The target is a DUF503 domain-containing protein from a Syntrophomonadaceae bacterium.

Target sequence: MFVAYGKAEIYLPYSQSLKDKRMLVKGVIDRLRKRFSISVAEIDCHELRQRSIIGFSLVSHQNRDLENFLHVIEETLYFYSDQMEITSFHYEINDVFTP

Starting nanobody, numbered sequentially along the chain: QVQLVESGGGLAKPGGSLRLSCVATGTSVSTNTVGWYRQAPGKDRELVAEITSDGSITYADSVKGRFTISRDDAKNAVYLQMSDLKSEDTAVYYCNILERLRRGRLRVEGRYWGQGTRVTVSS

Here is the predicted structure of the unmutated complex.
């Protein structure tokens, strides 16, 4: 069994208010939730209008499902690419429950 | 998909030796940072040794001069030779690979862990 968890740091250069930032971040989170059964939320930078840190975790029988999740994150970034920039992306994948 | 399989753990006496092995599939040990971490009961996981793709090696101060990390690119494997073992070396030892990738214009870091192999040093 594989567990993945990680975070993405997002810069939103054109966001002029917390409302603008939160709307964009909600869009990213909602898109990820529709594609996967994952835990995903903004985990830091809540009061910054141009920054956000989104955390995520998921489990799968197969490492390739986690690789597919990374592709969906990249696709989501392209969908919003004129409004935000991912400045870093970090994840860890653990093999757990091996007898 | 990336998998790491550790082996070589077991029971040793103080002053003894063990050799840990980690075989990787789905990625290459030669192009990534690879290494060994350990976790003793009640403690945080700590770095033991790592080797970068260019061959640079780092050891924790507590193991320097006693442990040697190496890799075999043909077998896609990473090794930890442990000598002069001490009771404080008792821990679960984890193989680790850090991949740095580009996905389009996005720079990505992925860290992979095996399930670990137990090392016990006791008299």
């Amino acid at each position: 069994m594989f567990v993945a968890y990680g975070k993405a740091e997002i810069y939103l250069p054109y966001s002029q208010s917390l409302k603008d930032k939160r709307m964009l971040v909600k869009g990213v989170i909602d898109r990820l939730r529709k594609r996967f059964s994952i835990s995903v939320a903004e985990i830091d930078c809540h009061e910054l209008r141009q920054r956000s840190i989104i955390g995520f975790s998921l489990v799968s029988h197969q490492n390739r499902d986690l690789e597919n999740f990374l592709h969906v994150i990249e696709e989501t970034l392209y969908f919003y690419s004129d409004q935000m920039e991912i400045t870093s992306f970090h994840y860890e994948i653990n093999d757990v429950f091996t007898p | 998909q990336v998998q790491l399989v550790e082996s070589g753990g077991g029971l040793a006496k103080p002053g003894g030796s063990l050799r840990l092995s980690c075989v990787a599939t789905g990625t290459s040990v030669s192009t990534n940072t690879v290494g060994w971490y350990r976790q003793a009961p009640g403690k945080d996981r700590e770095l033991v040794a790592e080797i970068t793709s260019d061959g640079s090696i780092t050891y924790a101060d507590s193991v320097k001069g006693r442990f040697t990390i190496s890799r075999d690119d043909a077998k896609n494997a990473v090794y930890l030779q442990m000598s002069d073992l001490k009771s404080e070396d008792t821990a679960v030892y984890y193989c680790n690979i850090l991949e740095r990738l580009r996905r389009g214009r996005l720079r990505v870091e992925g860290r992979y862990w095996g399930q670990g192999t137990r090392v016990t040093v006791s008299s």

Every structure and every verdict on binding here comes from computation, and none has been measured.

Trial 1. What happens when L101I and Y112F are made in CDR3, the binder's third variable loop?

Prediction: The pair is predicted to be harmless, and the starting design remains the incumbent. Phe112 still rests against target Tyr91 and Ile93, but lacks the hydroxyl that hydrogen-bonded to Tyr91. Binder position 101 loses its faint contact with Tyr91, and binder Arg103 loses its salt bridge to target Glu67. Neither polar link seems essential here.

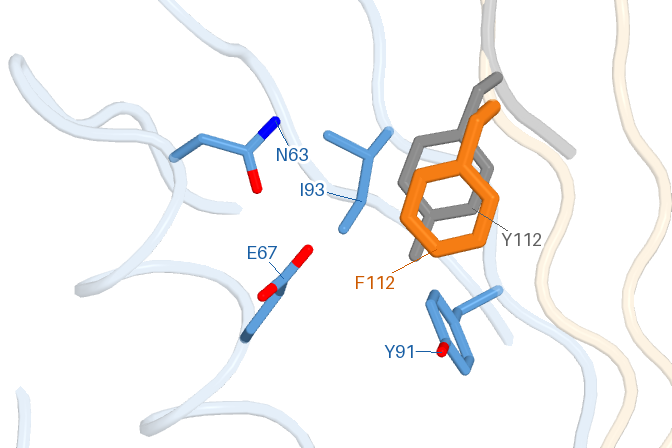
Y112F beside target Asn63, Glu67, Tyr91 and Ile93, with the old side chain gray, the new one orange and target residues blue. In every panel, a dashed line is a polar contact in that particular model; the text follows the consensus of the predictions, so the two can differ.

Trial 2. How does the binder respond to R103S and G104D, which make its loop more negative?

Prediction: The modelled interface deteriorates. In the incumbent, Arg103 pairs with Glu67 and lies against Glu74 on a target helix, while Gly104 grazes Glu74. The variant cannot be placed reliably, but removing a positive charge and adding a negative one plausibly suits this acidic patch poorly.

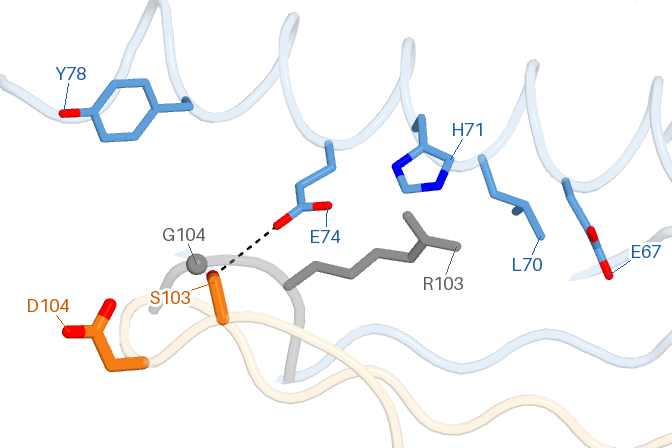
R103S and G104D with target Glu67, Leu70, His71, Glu74 and Tyr78.

Trial 3. What follows from the polar substitutions G104N, G110D and Y112D?

Prediction: The variant is predicted to bind much more weakly, and its position on the target is uncertain. Binder Gly110 and Tyr112 lie by target Tyr91, with Tyr112 also covering Ile93. Carboxylates may be costly to bury against these largely nonpolar side chains, though no change is tested alone.

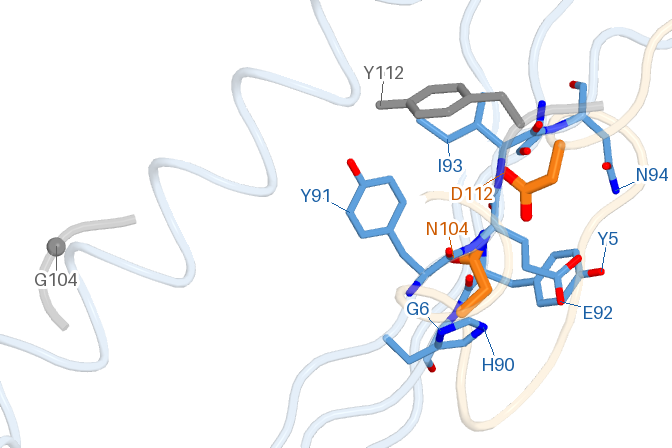
Y112D and G104N laid onto the incumbent's pose, with target residues including His90 through Asn94.

Trial 4. Suppose two of those positions take nonpolar residues, through G110P and Y112L?

Prediction: The predicted effect is negative, and no dependable arrangement emerges. Binder residues 109 and 111 pair backbone to backbone with a target strand. A proline between them might distort that pairing, while leucine gives up the ring and hydroxyl of binder Tyr112.

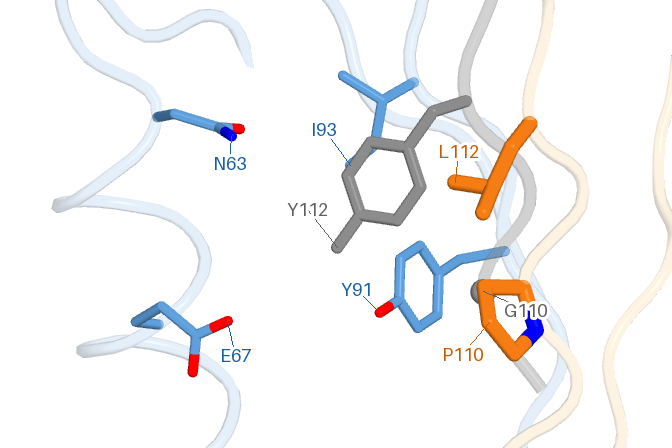
Y112L and G110P with target Asn63, Glu67, Tyr91 and Ile93.

Trial 5. What do R103H, G104V and Y112S do together?

Prediction: The modelled interface holds level, so the incumbent stays. Binder His103 trades arginine's salt bridge to target Glu67 for a hydrogen bond to Glu74, and Val104 makes no lasting contact. Binder Ser112 only brushes target Ile93. An aromatic ring at 112 is apparently dispensable in this combination.

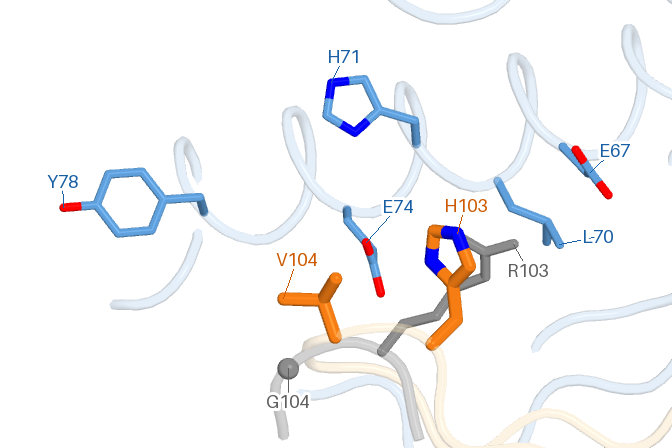
R103H and G104V with target Glu67, Leu70, His71, Glu74 and Tyr78.

Trial 6. Where do R107N, V108T and G110A leave the design?

Prediction: Their predicted effect is neutral, and they are not kept. Binder Asn107 skims target Phe89 as arginine did. Thr108, branched like valine, preserves the packing against target Phe89 and Tyr91. The methyl group of binder Ala110 makes fuller contact with Tyr91, without an overall gain.

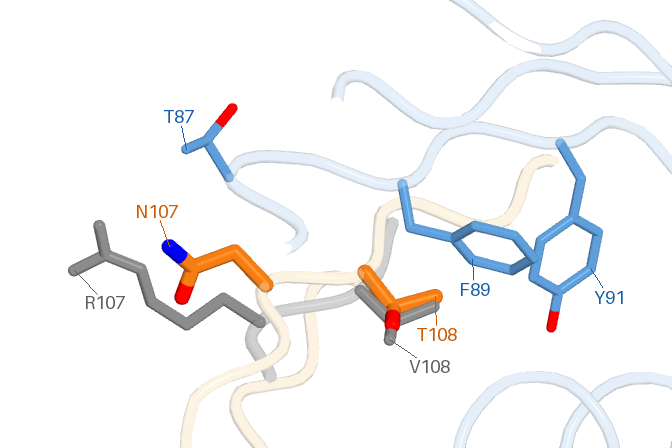
V108T and R107N with target Thr87, Phe89 and Tyr91.

Trial 7. What comes of adding a ring and a positive charge with L101F and G104R?

Prediction: Predicted binding is about the same, and the incumbent stands. Binder Arg104 reaches beyond the old glycine to form a salt bridge with target Glu75 and lean on Tyr78, while Phe101 finds no steady partner. Binder Leu106 gains contact with target Ser88, but Arg103 loses its bridge to target Glu67, so gains and losses may cancel.

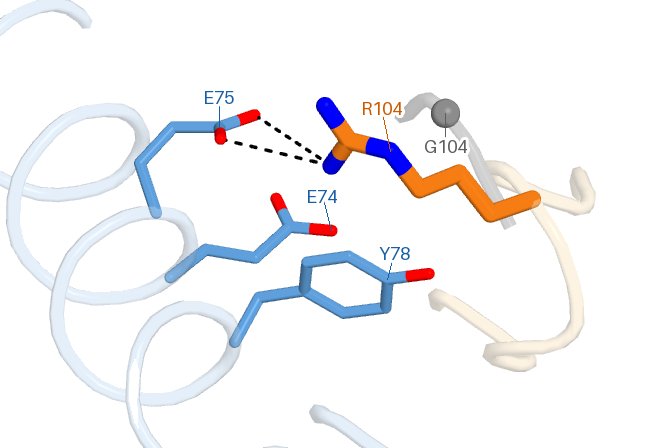
G104R with target Glu74, Glu75 and Tyr78.

Trial 8. How does the design fare with V108I, G110I and R111K?

Prediction: The set is predicted to be harmful. The incumbent's Arg111 lies against target Glu92, and its backbone bonds to Tyr91 and Ile93. Lysine keeps the charge but loses the flat guanidinium group, and the isoleucines add bulk near target Tyr91. Without a trustworthy model of the complex, the cause stays open.

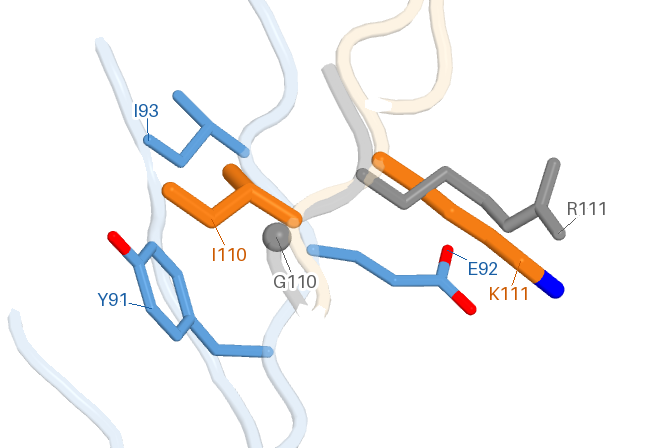
R111K and G110I with target Tyr91, Glu92 and Ile93.

Trial 9. And if G110I is paired with R107P?

Prediction: The modelled interface improves, and this variant becomes the incumbent. Binder Ile110 covers target Tyr91 and Ile93, where glycine offered almost nothing. Pro107 lightly follows target Ile86 through Phe89, and binder Arg105 now hydrogen-bonds to the backbone of target Leu77, Ser81 and Met84, although Tyr112 loses its bond to target Tyr91. Proline may stiffen the loop in a useful shape, but its share cannot be separated from the added packing.

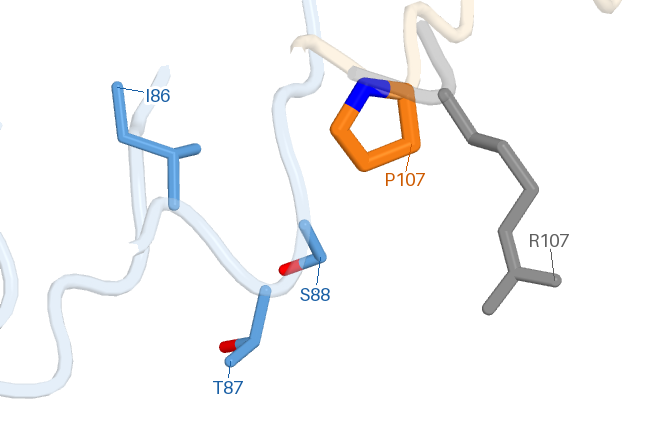
R107P with target Ile86, Thr87 and Ser88.

Trial 10. What is the effect of L101Y, E109S and I110A on this new incumbent?

Prediction: The variant is predicted to bind more tightly, and all three changes carry forward. Binder Ser109 keeps glutamate's links to target Phe89, His90 and Tyr91 and adds a backbone hydrogen bond to His90. Tyr101 just reaches target Leu70 and Tyr91, while Ala110 retains Tyr91 but releases Ile93. Binder Tyr112 regains its hydrogen bond, and Arg105 loses those it had just acquired. Smaller side chains may let the strands settle together better.

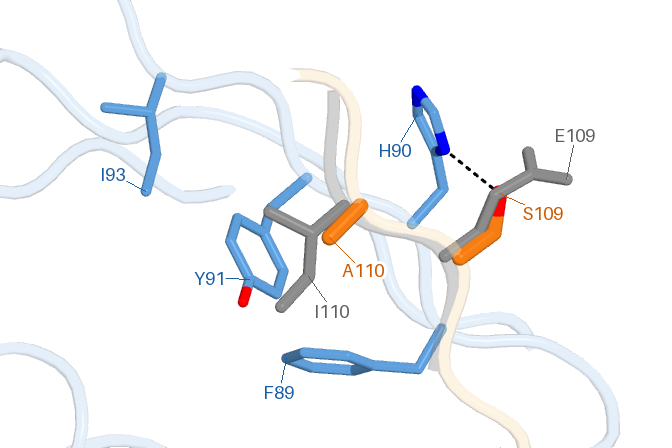
E109S and I110A with target Phe89, His90, Tyr91 and Ile93.

Trial 11. What if the loop becomes more hydrophobic through Y101F, S109I and R111Y?

Prediction: The predicted effect is strongly negative, leaving no reliable placement. Isoleucine cannot supply the side-chain hydrogen bond that binder Ser109 makes to target His90, and Tyr111 removes a positive charge beside target Glu92. Either loss could matter along this polar face of the strand.

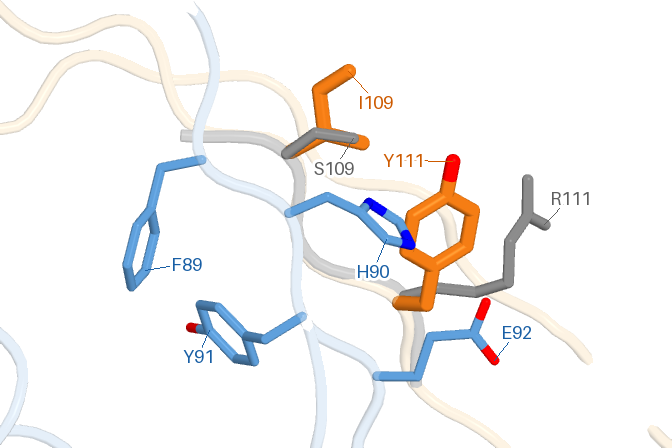
R111Y and S109I laid onto the incumbent's pose, with target Phe89 through Glu92.

Trial 12. How do V108I and a return to glutamate, S109E, compare with the incumbent?

Prediction: They are predicted to be harmless, but are not adopted. Binder Ile108 touches target Leu70 and Tyr91, where valine touched Phe89 and Tyr91, and Arg105 recovers bonds to the backbone of target Leu77 and Met84. Glu109 reproduces all of serine's contacts, so the backbone bond to target His90 does not require serine.

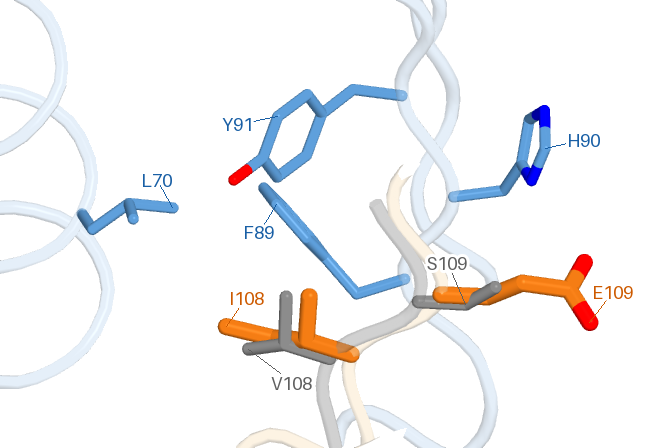
S109E and V108I with target Leu70, Phe89, His90 and Tyr91.

Trial 13. What results from combining R103F, L106N, V108I and S109P?

Prediction: The modelled interface deteriorates sharply, and the new contacts cannot be read with confidence. Binder Arg103 had bridged to target Glu67 and Glu74, which phenylalanine cannot do. Asn106 brings a polar amide where leucine sat among target Ile73, Ile86 and Phe89. Pro109 lacks the backbone NH used in strand pairing. Any of these could contribute.

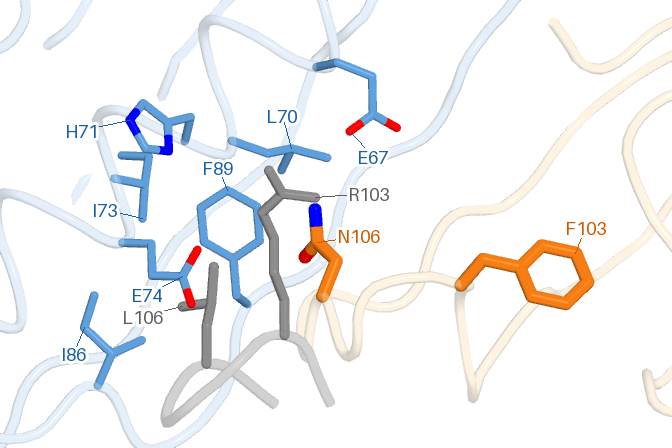
R103F and L106N laid onto the incumbent's pose, with target residues including Glu67, Ile73, Glu74, Ile86 and Phe89.

Trial 14. What about R105E, L106Y and Y112N?

Prediction: Together they are predicted to be very harmful, with no convincing bound arrangement. Tyrosine may be too large for the hydrophobic site of binder Leu106. Glu105 cannot donate hydrogen bonds to the target backbone as arginine sometimes does, and Asn112 removes the ring that lay on target Ile93. The trial does not distinguish these explanations.

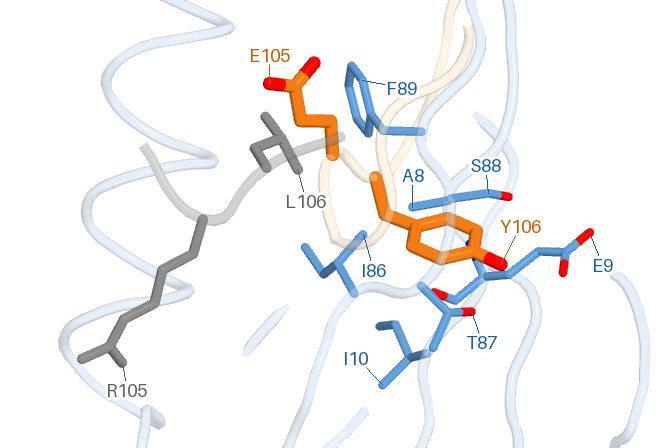
L106Y and R105E laid onto the incumbent's pose, with target Ala8 through Ile10 and Ile86 through Phe89.

Trial 15. How does the binder take to L98R, L106I, S109R and R111Y?

Prediction: It is predicted to bind far more weakly, and its placement is unresolved. Binder Leu98 just reaches target His90 and Ser109 hydrogen-bonds to it, so two long, positive arginines might crowd that spot. Binder Arg111 is also replaced again, and the effect of the conservative change at 106 cannot be read separately.

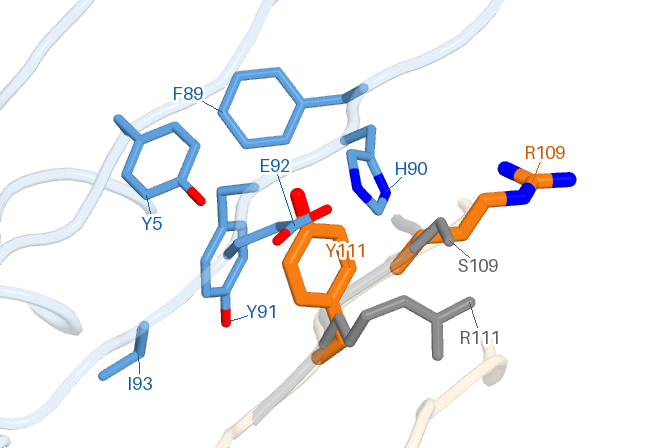
R111Y and S109R laid onto the incumbent's pose, with target Tyr5 and Phe89 through Ile93.

Trial 16. What happens when two small residues grow, through G104Q and S109H?

Prediction: The modelled interface deteriorates greatly, and the binder shifts on the target. Gln104 only grazes target Glu74, as glycine did. His109 keeps the backbone pairing with target Phe89 and Tyr91 and still lies against His90, but no longer hydrogen-bonds to it. That points toward position 109, although losing glycine's flexibility could also contribute.

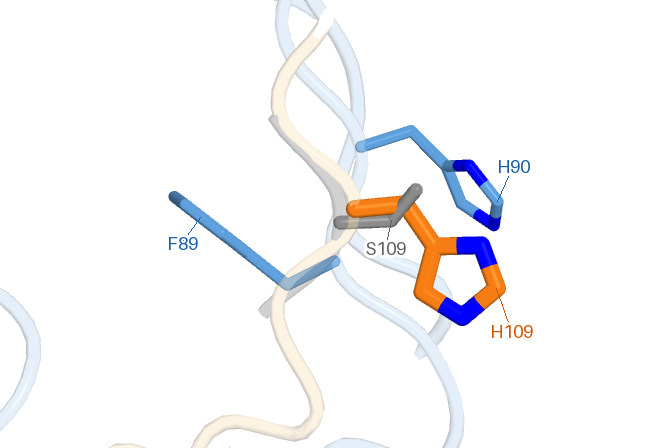
S109H with target Phe89 and His90.

Trial 17. What if ring and positive charge trade places, with R111Y and Y112K?

Prediction: The predicted effect is negative and large. Binder Tyr111 rests on target His90 and Glu92 and keeps its backbone bond to Tyr91, but loses the one to Ile93. Lys112 hardly reaches target Tyr91 or Ile93, and Ser109 no longer packs against His90. Renewed bonds from binder Arg105 to target Leu77 and Met84 do not compensate. This end of the strand pairing appears to loosen.

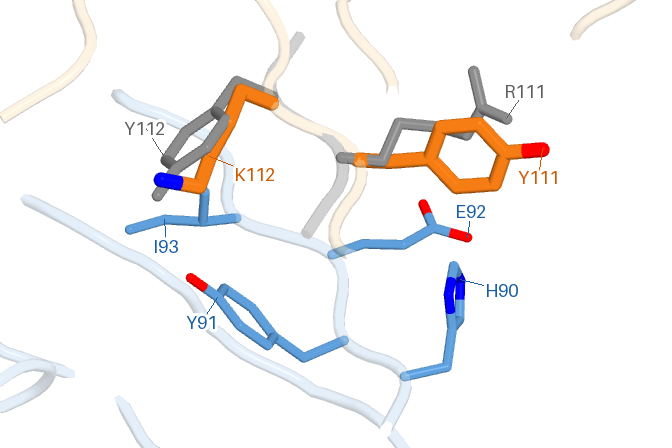
R111Y and Y112K with target His90, Tyr91, Glu92 and Ile93.

Trial 18. What do S56R in CDR2 and E99I, L106I and V108I in CDR3 bring?

Prediction: The set is predicted to be helpful, and the variant becomes the incumbent. Binder Ile106 keeps leucine's contacts with target Ile73, Ile86 and Phe89 and extends to Glu74 and Leu77. Ile108 meets target Phe89 and Tyr91 as valine did. Binder positions 56 and 99 make no steady contact before or after. A snugger fit between helix and strand is a plausible reason, though indirect effects remain possible.

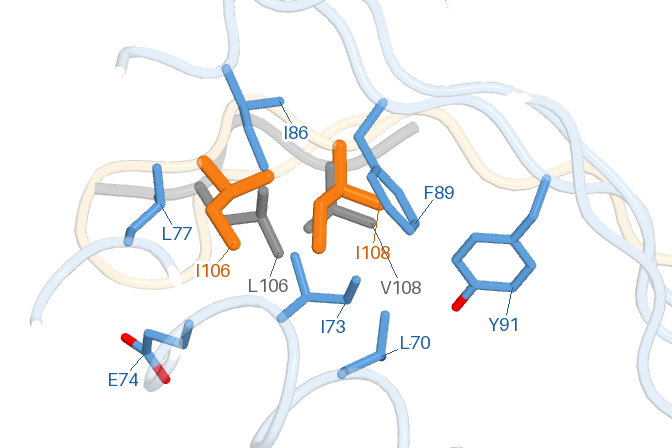
L106I and V108I with target Leu70, Ile73, Glu74, Leu77, Ile86, Phe89 and Tyr91.

This incumbent is the best design overall, with a confidently modelled interface and far better predicted binding than the start. It carries S56R, E99I, L101Y, L106I, R107P, V108I, E109S and G110A.

Final sequence: QVQLVESGGGLAKPGGSLRLSCVATGTSVSTNTVGWYRQAPGKDRELVAEITSDGRITYADSVKGRFTISRDDAKNAVYLQMSDLKSEDTAVYYCNILIRYRRGRIPISARYWGQGTRVTVSS

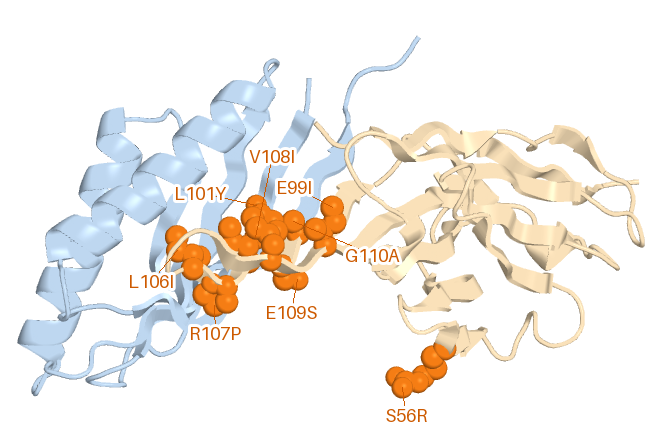
The whole final complex, with the target pale blue, the binder pale orange and side chains that differ from the start as orange spheres.

The predictions favor a binder that pairs its backbone with the target strand from Phe89 to Ile93, here through Pro107, Ser109, Arg111 and framework Trp113. They favor aliphatic side chains along the nonpolar face: isoleucine or leucine at binder 106 between helix and strand, isoleucine or valine at 108, and alanine or, in some combinations, isoleucine at 110 against target Tyr91.

On the polar face, they favor serine or glutamate at binder 109 to hydrogen-bond with target His90, and arginine at 111 beside target Glu92. Binder Arg103 complements target Glu67 and Glu74, and Tyr112 covers target Ile93, though both positions tolerate some substitutes.

The predictions disfavor added negative charge facing the acidic helix, proline at binder 109 or 110, asparagine or tyrosine at 106, isoleucine, histidine or arginine at 109, and replacement of Arg111. Each of these comes with other changes, so the warnings apply most firmly to the combinations tried.